The target was a bacterial AtuA-like ferredoxin-fold domain-containing protein, possibly a single domain of it. Its site lay mainly across beta strands and their adjoining loops, mixing small polar side chains, hydrophobic patches and charged residues.

Target sequence: MTKLYHLAHSRAGDKGNTSTLSLIPFKEEDYPLLCEKVTVEKVREHLWSFLQGSITRYELYNIKSLLFVCEGALSGGVTTSLSLDPHGKCLSSLLLEMEI

Starting minibinder, 94 residues: MTLIVEYGDVEFEIDVDLSDYDNPEVTIEESDDGSDDYEFIAQAVYDEDNNVIYILVLVKNPTPKVIVFLYDIDAGEITVEIDPDDGYYTYEEQ

Here is the predicted structure of the unmutated complex.
């Protein structure tokens, strides 16, 4: 078992109720492993308290990376009640704590 | 750096602050009236091993699409790595 931050980095983008979470492996050879292990189901299970809407995974093969588009994330109400996202980047750090 | 992107009938401007490659900041500004109500969400990520910046743009409406630009820092060139269809861009440095 290893945490994602050993294998990849992640950034968050957001606008309104939508957040995007990139997952970019340090080594391209780990891209198939990320595809296998970091499914939409695993992401929802890991981030359930922050992601209340749909999650769509984009497989960006040309850059060997994944992008998760999360609806209903980081809404104003959720952000103020959790104080885990003062700058909109807490979700990517939390994603990287996932064990695979 | 600034990218001026024309996608369909809409023009938008992406400003990427590259003063700190480990923490690139992205701002999107729609320069048009938004008659098609496109939504753009962007982020940028530095790939230190290849010395490139990926600029990931989600266009939500009417159908979600992802556009990826690659800025090759060594070459000083931007290319489109993922262009789902009618997307195109012009590039303006500064």
């Amino acid at each position: 078992m290893t945490k994602l931050y050993h294998l990849a980095h992640s950034r968050a983008g957001d606008k309104g109720n939508t957040s995007t979470l990139s997952l970019i492996p340090f080594k391209e050879e780990d891209y198939p492993l990320l595809c296998e292990k970091v499914t939409v189901e695993k992401v929802r299970e890991h981030l359930w308290s922050f992601l209340q809407g749909s999650i769509t995974r984009y497989e960006l093969y040309n850059i060997k990376s994944l992008l998760f588009v999360c609806e209903g994330a980081l809404s104003g109400g959720v952000t103020t009640s959790l104080s885990l996202d003062p700058h909109g980047k807490c979700l990517s750090s939390l994603l990287l704590e996932m064990e695979i | 750096m600034t990218l001026i992107v024309e996608y369909g009938d809409v023009e938008f401007e992406i400003d990427v602050d590259l003063s700190d490659y480990d923490n690139p900041e992205v701002t999107i500004e729609e320069s048009d009236d938004g008659s098609d109500d496109y939504e753009f969400i962007a982020q940028a990520v530095y790939d230190e091993d290849n010395n490139v910046i990926y600029i990931l743009v989600l266009v939500k409406n009417p159908t979600p699409k992802v556009i990826v630009f690659l800025y090759d820092i060594d070459a000083g060139e931007i290319t489109v790595e993922i262009d789902p269809d009618d997307g195109y861009y012009t590039y303006e440095e500064q």

All structures and outcomes here were computed from predicted interfaces, and none was measured. Each step edited the binder's parent sequence, meaning the best design up to that point.

## Step 1

Carrying P to W at position 24, K to H at 60, V to F at 66 and E to I at 81, the binder was greatly impaired in predicted binding relative to the parent sequence. In the parent, P24 had touched target R11, K60 had paired with target E71, V66 had rested against target Y58, L60 and L67, and E81 had met target N62 and I63. The variant could not be placed reliably, leaving the cause unresolved.

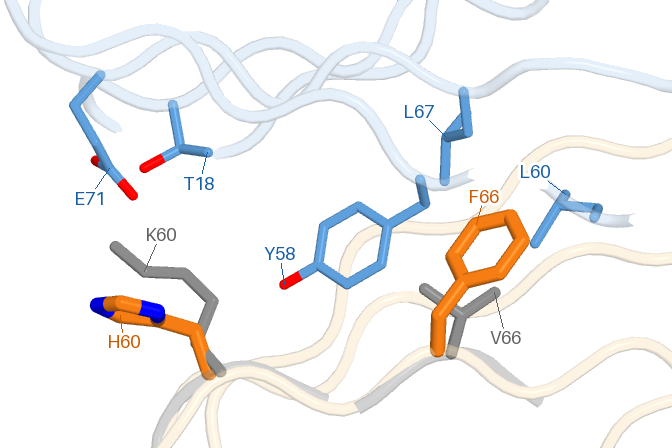
V to F at position 66 and K to H at 60, overlaid on the earlier pose near target T18, Y58, L60, L67 and E71, with old side chains gray, new ones orange and target residues blue. Dashes in these pictures mark polar contacts in a single prediction; the description keeps to bonds found in a majority of the models.

## Step 2

The variant with I to Q at position 41, V to D at 45, D to M at 49 and V to F at 68 fell far below the parent sequence in predicted binding. Binder I41 had covered target G13 to K15, T18 and T20, while V45 had met target H9, R11 and I24. Making these two strand positions polar may have cost packing, but no dependable pose emerged to check this.

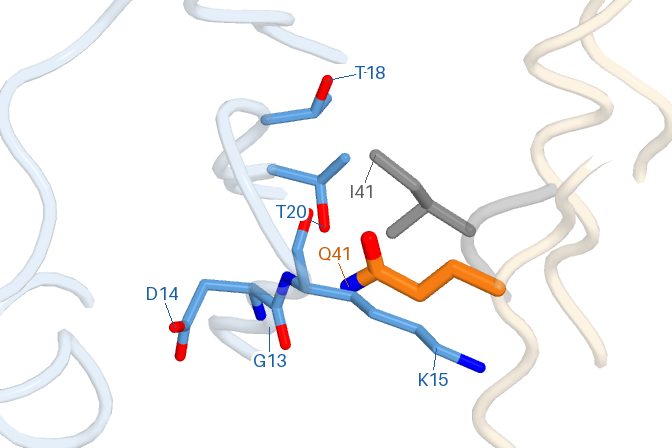
I to Q at position 41, beside target G13, D14, K15, T18 and T20.

## Step 3

The predicted outcome for A to K at position 42, A to G at 44, K to M at 60 and E to D at 81 was a loss against the parent sequence. The binder shifted pose. Its M60 kept neither of lysine's bonds to target T18 and E71, and residue 81 moved from target N62 and I63 to graze R11 through G13. The rearrangement obscured individual effects.

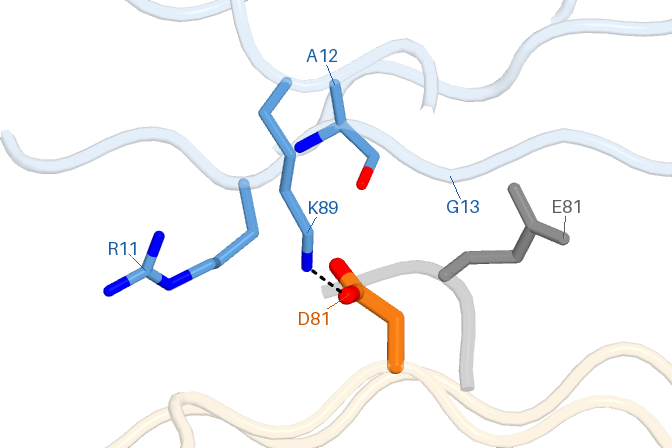
E to D at position 81, with the old binder overlaid on the new pose near target R11, A12 and G13.

## Step 4

With F to V at position 40 and A to Q at 42, the binder was predicted to bind less well than the parent sequence. Both strand positions lost marginal contacts. Binder P24 also stopped packing against target R11, and Q43 against target A12, suggesting an indirect effect on how the binder sat.

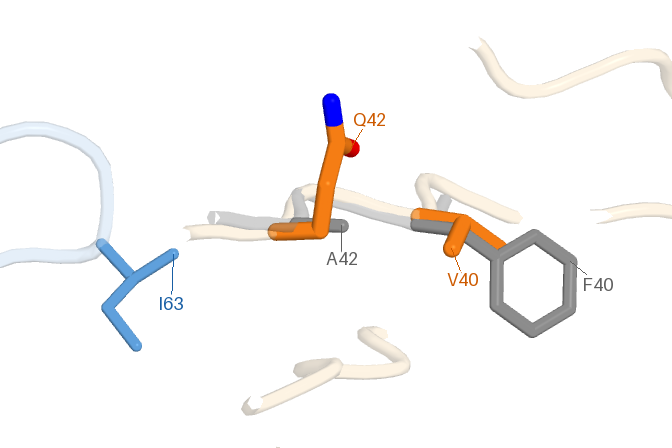
F to V at position 40 and A to Q at 42, with the old binder overlaid on the new pose near target I63.

## Step 5

The variant with Q to H at position 43 and V to R at 80 outperformed the parent sequence in predicted binding, and both edits were carried forward. Binder H43 kept glutamine's hydrogen bonds to target T20, S22 and the R11 backbone, exchanged the T20 backbone for that of G13, and packed more broadly. A flat, polar ring plausibly suited these small residues.

Binder R80 reached the target N62 backbone, where valine had made no lasting contact. Binder L70 and I82 gained packing against target I63, although N23 and P24 lost contacts with target R11. Neither edit was tested alone.

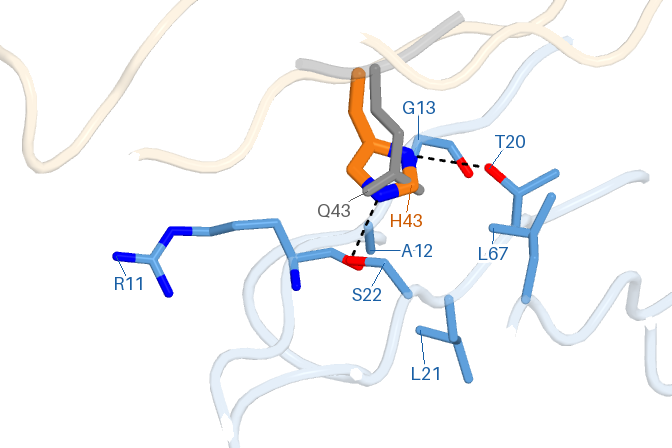
Q to H at position 43, among target R11, A12, G13, T20 and S22.

## Step 6

For V to F at position 66 and E to Y at 93, the computed outcome was a large loss against the parent sequence. Binder V66 had fitted against target Y58 and L67. Near the binder's C terminus, E93 had formed a salt bridge with target R44 and a backbone hydrogen bond with I55. Crowding and loss of charge were both possible, but the variant had no trustworthy pose.

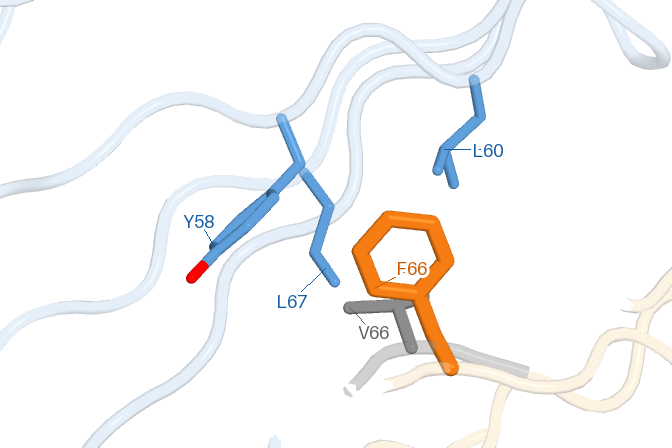
V to F at position 66, near target Y58, L60 and L67.

## Step 7

Carrying D to E at position 33, Y to D at 88, T to S at 90 and E to I at 93, the binder had weaker predicted binding than the parent sequence. Position 33 stayed off the interface. The other edits gave up packing against target Y58 and L60 and the bridge to R44, while binder Y89 lost its backbone pairing with target E59. The C-terminal segment appeared to have loosened.

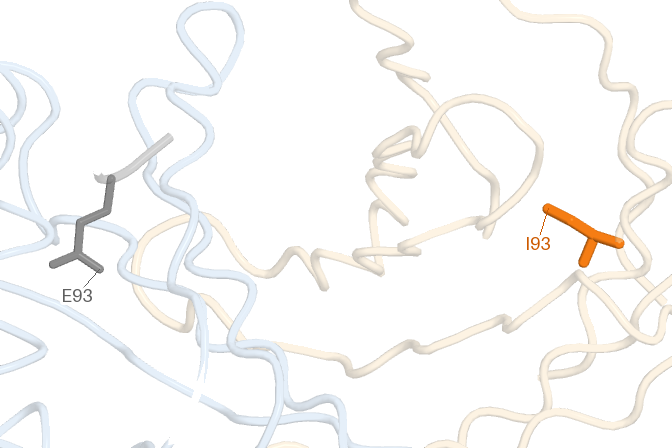
E to I at position 93, with the old binder overlaid on the new pose and no target residue close enough to draw.

## Step 8

The variant with G to L at position 87 and Y to H at 89 underperformed the parent sequence in modelled binding. Binder L87 gained packing against target N62, but H89 lost tyrosine's contact with target Y61 and its backbone bond to E59. Binder Y91 also lost its hydrogen bond to target E41. The added loop contact apparently did not repay these losses.

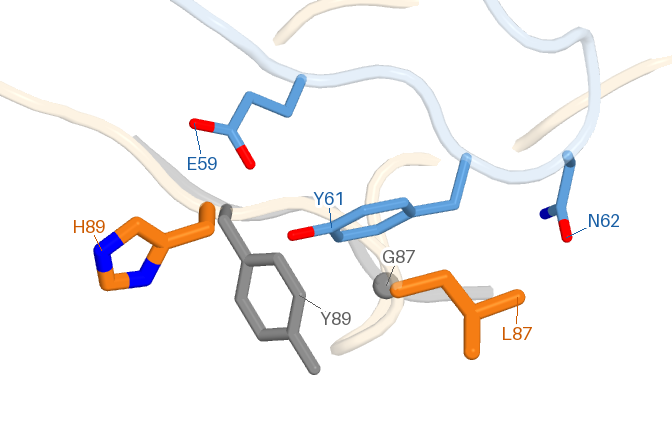
G to L at position 87 and Y to H at 89, beside target E59, Y61 and N62.

## Step 9

The predicted result of H to E at position 43, V to I at 66, E to T at 81 and E to V at 93 was a large loss relative to the parent sequence. Binder E43 still formed hydrogen bonds but lacked the ring's packing against target G13, T20 and S22, and V93 lost the bonds to target R44 and I55. Binder I66 added contact with target L60, while position 81 remained unengaged.

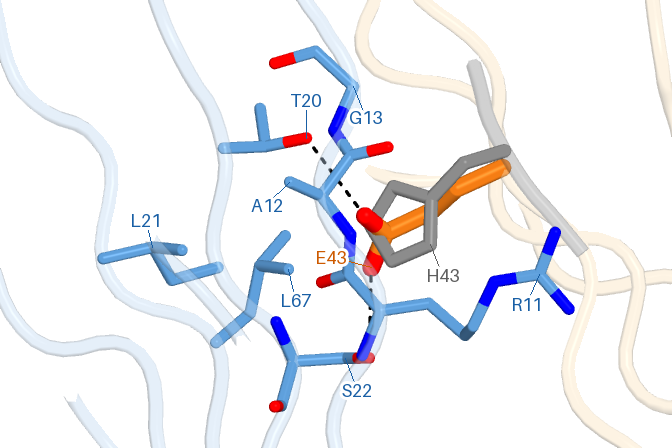
H to E at position 43, among target R11, A12, G13, T20 and S22.

## Step 10

With I to Q at position 41 and P to I at 64, predicted binding was severely impaired relative to the parent sequence. Binder P64 had only brushed target Y58, whereas I41 had packed extensively around target G13 and T20. As in step 2, a variant containing Q41 could not be placed confidently, which suggested a need for hydrophobic packing there without isolating it.

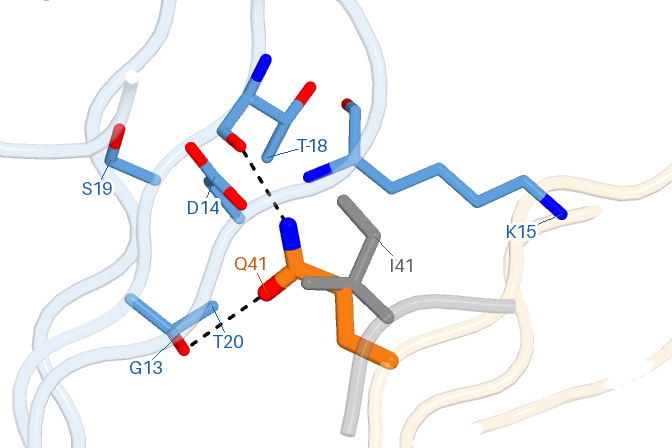
I to Q at position 41, near target G13 to K15 and T18 to T20.

## Step 11

The variant with D to T at position 47, L to K at 58, G to A at 87 and E to P at 93 greatly underperformed the parent sequence in predicted binding. Binder L58 had lain against target T20 and V69, where burying a charge could be costly. Proline at 93 lacked both the acid that paired with target R44 and a backbone NH. Without a reliable pose, both explanations remained tentative.

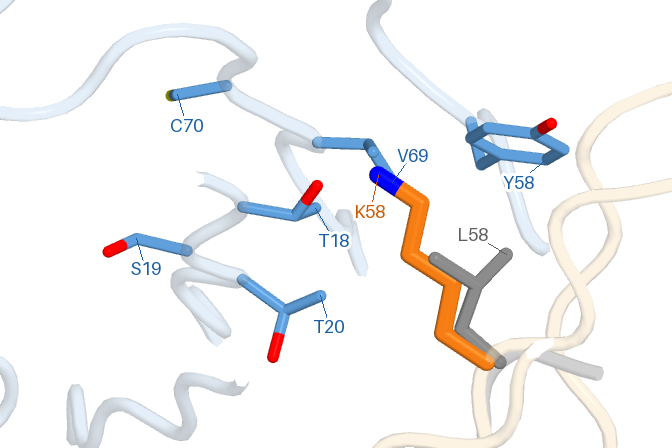
L to K at position 58, overlaid on the earlier pose near target T18, T20, Y58 and V69.

## Step 12

The computed outcome for D to Y at position 22 and F to W at 40 was a large loss against the parent sequence. Binder residue 22 lost its backbone hydrogen bond to target R11, while W40 gained one to target K15. Nearby, binder I41 lost packing against target G13 and T20, and H43 lost its bond to target G13. The new contacts seemed to come at the expense of more valuable ones.

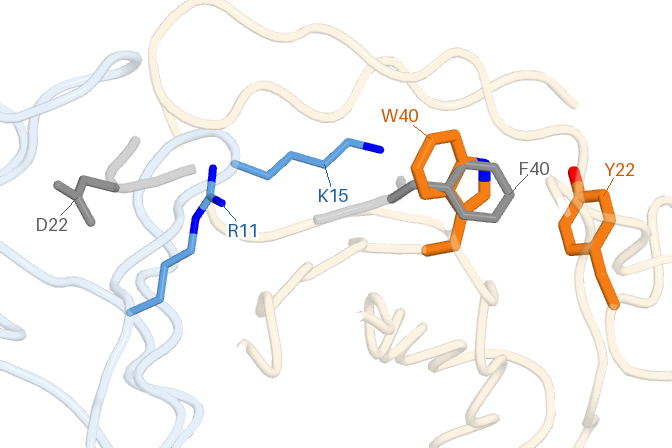
D to Y at position 22 and F to W at 40, with target R11 and K15.

## Step 13

Carrying H to Q at position 43 and E to D at 93, the binder was far weaker than the parent sequence in predicted binding. Binder Q43 still formed hydrogen bonds but packed only against target R11. Binder D93 made no stable contact despite keeping its charge, perhaps because it was too short to reach target R44.

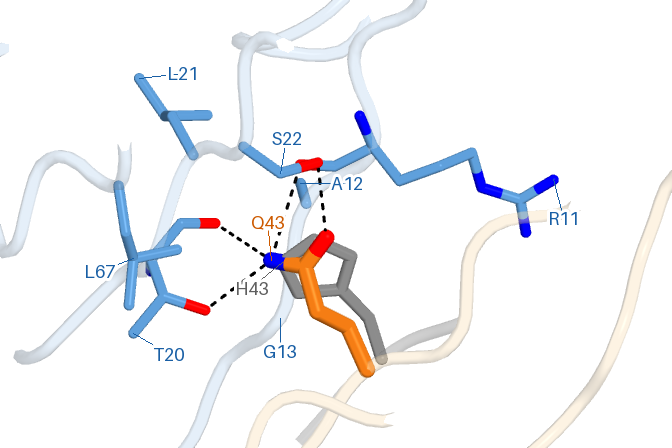
H to Q at position 43, among target R11, A12, G13, T20 and S22.

## Step 14

The variant with S to L at position 31, L to F at 56, K to E at 60 and D to S at 83 outperformed the parent sequence in predicted binding, and all four edits were kept. Binder L56 had touched only target S22, whereas F56 also reached I24, L60 and L67, plausibly filling a hydrophobic patch. Positions 31 and 83 stayed clear of the target.

Binder E60 lost lysine's bonds to target T18 and E71 and placed a like charge beside the latter. That looked unfavorable and may have been offset by the new packing, but the edits were not separated.

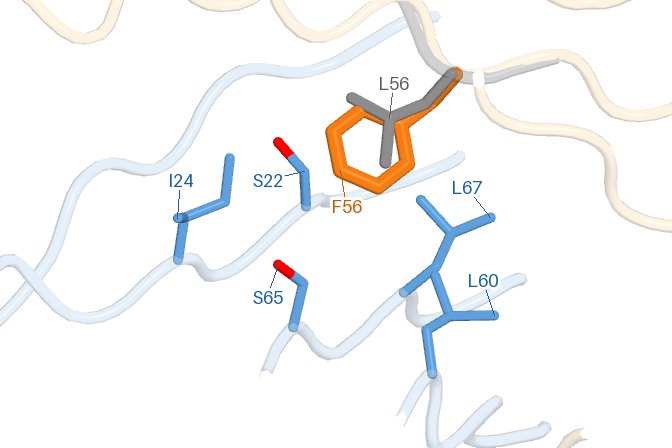
L to F at position 56, facing target S22, I24, L60, S65 and L67.

## Step 15

For H to Q at position 43 and R to E at 80, the predicted outcome was a loss against the parent sequence. Binder Q43 again packed less broadly than histidine. Binder E80 merely grazed target I63, and its carboxylate could not replace arginine as a hydrogen bond donor to the target N62 backbone.

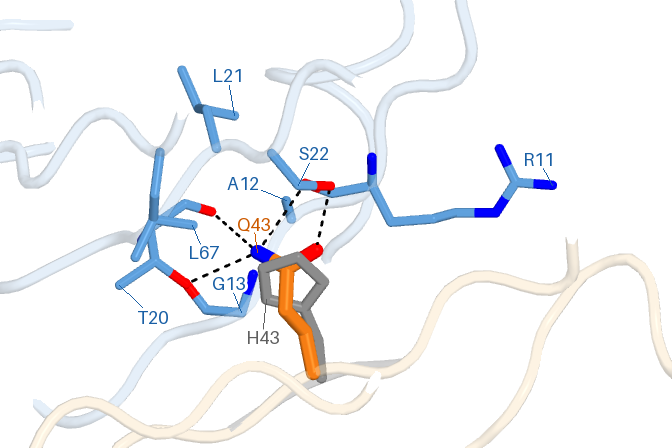
H to Q at position 43, beside target R11 to G13 and T20 to S22.

## Step 16

With H to Q at position 43 and L to N at 70, the binder was greatly impaired in modelled binding relative to the parent sequence. Besides the loss of histidine's packing, polar N70 kept little of leucine's contact with target I63. Binder Y91 also lost its contacts with target V40 and E41, so the disturbance extended beyond the edited sites.

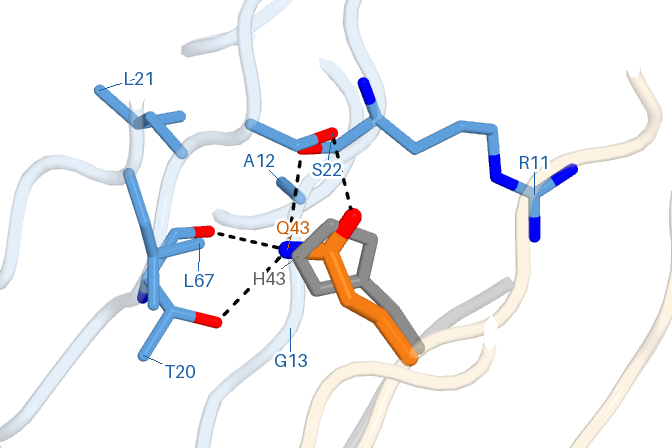
H to Q at position 43, with target R11, G13, T20, S22 and L67.

## Step 17

The variant with P to I at position 64 and P to A at 84 underperformed the parent sequence in predicted binding. Binder residue 64 remained marginal, and A84 gained contact with target Y58. However, binder Y88 came away from target Y58 and L60, and I41 from target T20. One or both prolines may have helped hold the binding surface in shape.

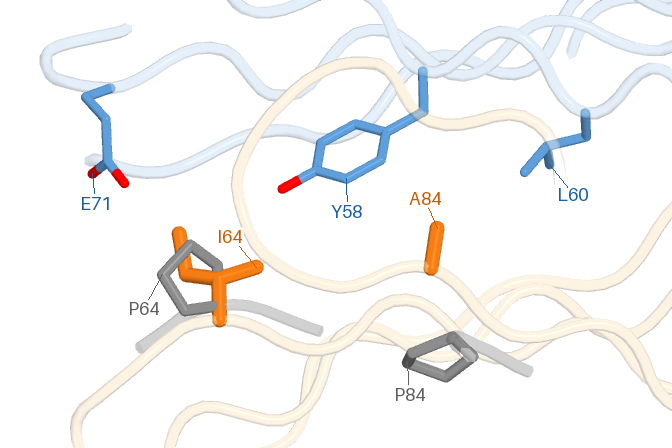
P to I at position 64 and P to A at 84, near target Y58, L60 and E71.

## Step 18

The computed outcome for I to K at position 41 and H to Q at 43 was a loss against the parent sequence. In a changed pose, both residues left the patch around target G13 and T20. Binder K41 instead formed a salt bridge with target E28, and Q43 bonded to the backbone of target Y61 and N62. Lysine may have been poorly suited to isoleucine's former site.

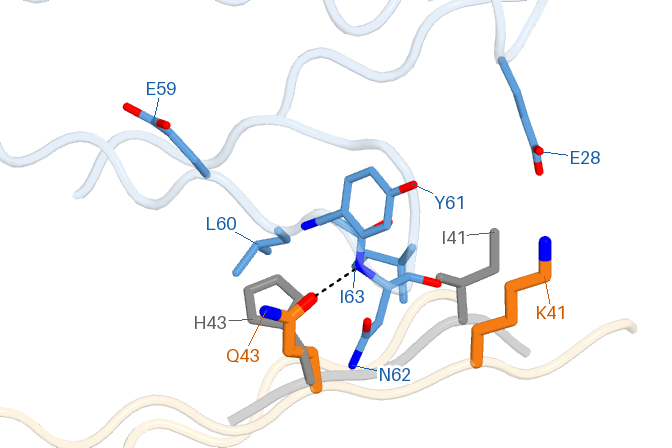
I to K at position 41 and H to Q at 43, with the old binder overlaid on the new pose near target E28 and E59 to I63.

## The resulting design

The best design came from step 14 and included the edits from step 5. Its interface was modelled with confidence, and its predicted binding was far better than the starting design's.

Final sequence: MTLIVEYGDVEFEIDVDLSDYDNPEVTIEELDDGSDDYEFIAHAVYDEDNNVIYIFVLVENPTPKVIVFLYDIDAGEITREISPDDGYYTYEEQ

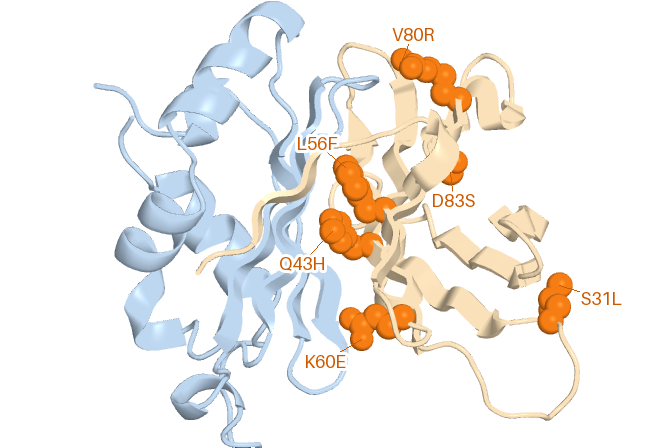
The whole final complex, with the target pale blue, the binder pale orange and side chains that differ from the start as orange spheres.

The predictions favored a largely hydrophobic binder sheet with a polar ring, H43, that both packed and formed hydrogen bonds around target R11, G13, T20 and S22. They favored aliphatic side chains at binder positions 41, 45, 58 and 66, an aromatic at 56 facing target I24, L60 and L67, and nonpolar contacts from binder Y54, V68, L70 and I82 around target I63. They also favored a long hydrogen bond donor at binder position 80 and a C-terminal segment paired with the backbone of target I55, R57 and E59. That segment carried tyrosines at 88, 89 and 91 and a glutamate at 93 reaching target R44.

The predictions argued against polar or charged replacements at binder positions 41, 45, 58 and 70, extra bulk at 66, and replacing H43 or E93. Because every step combined edits, each of these preferences remained an inference.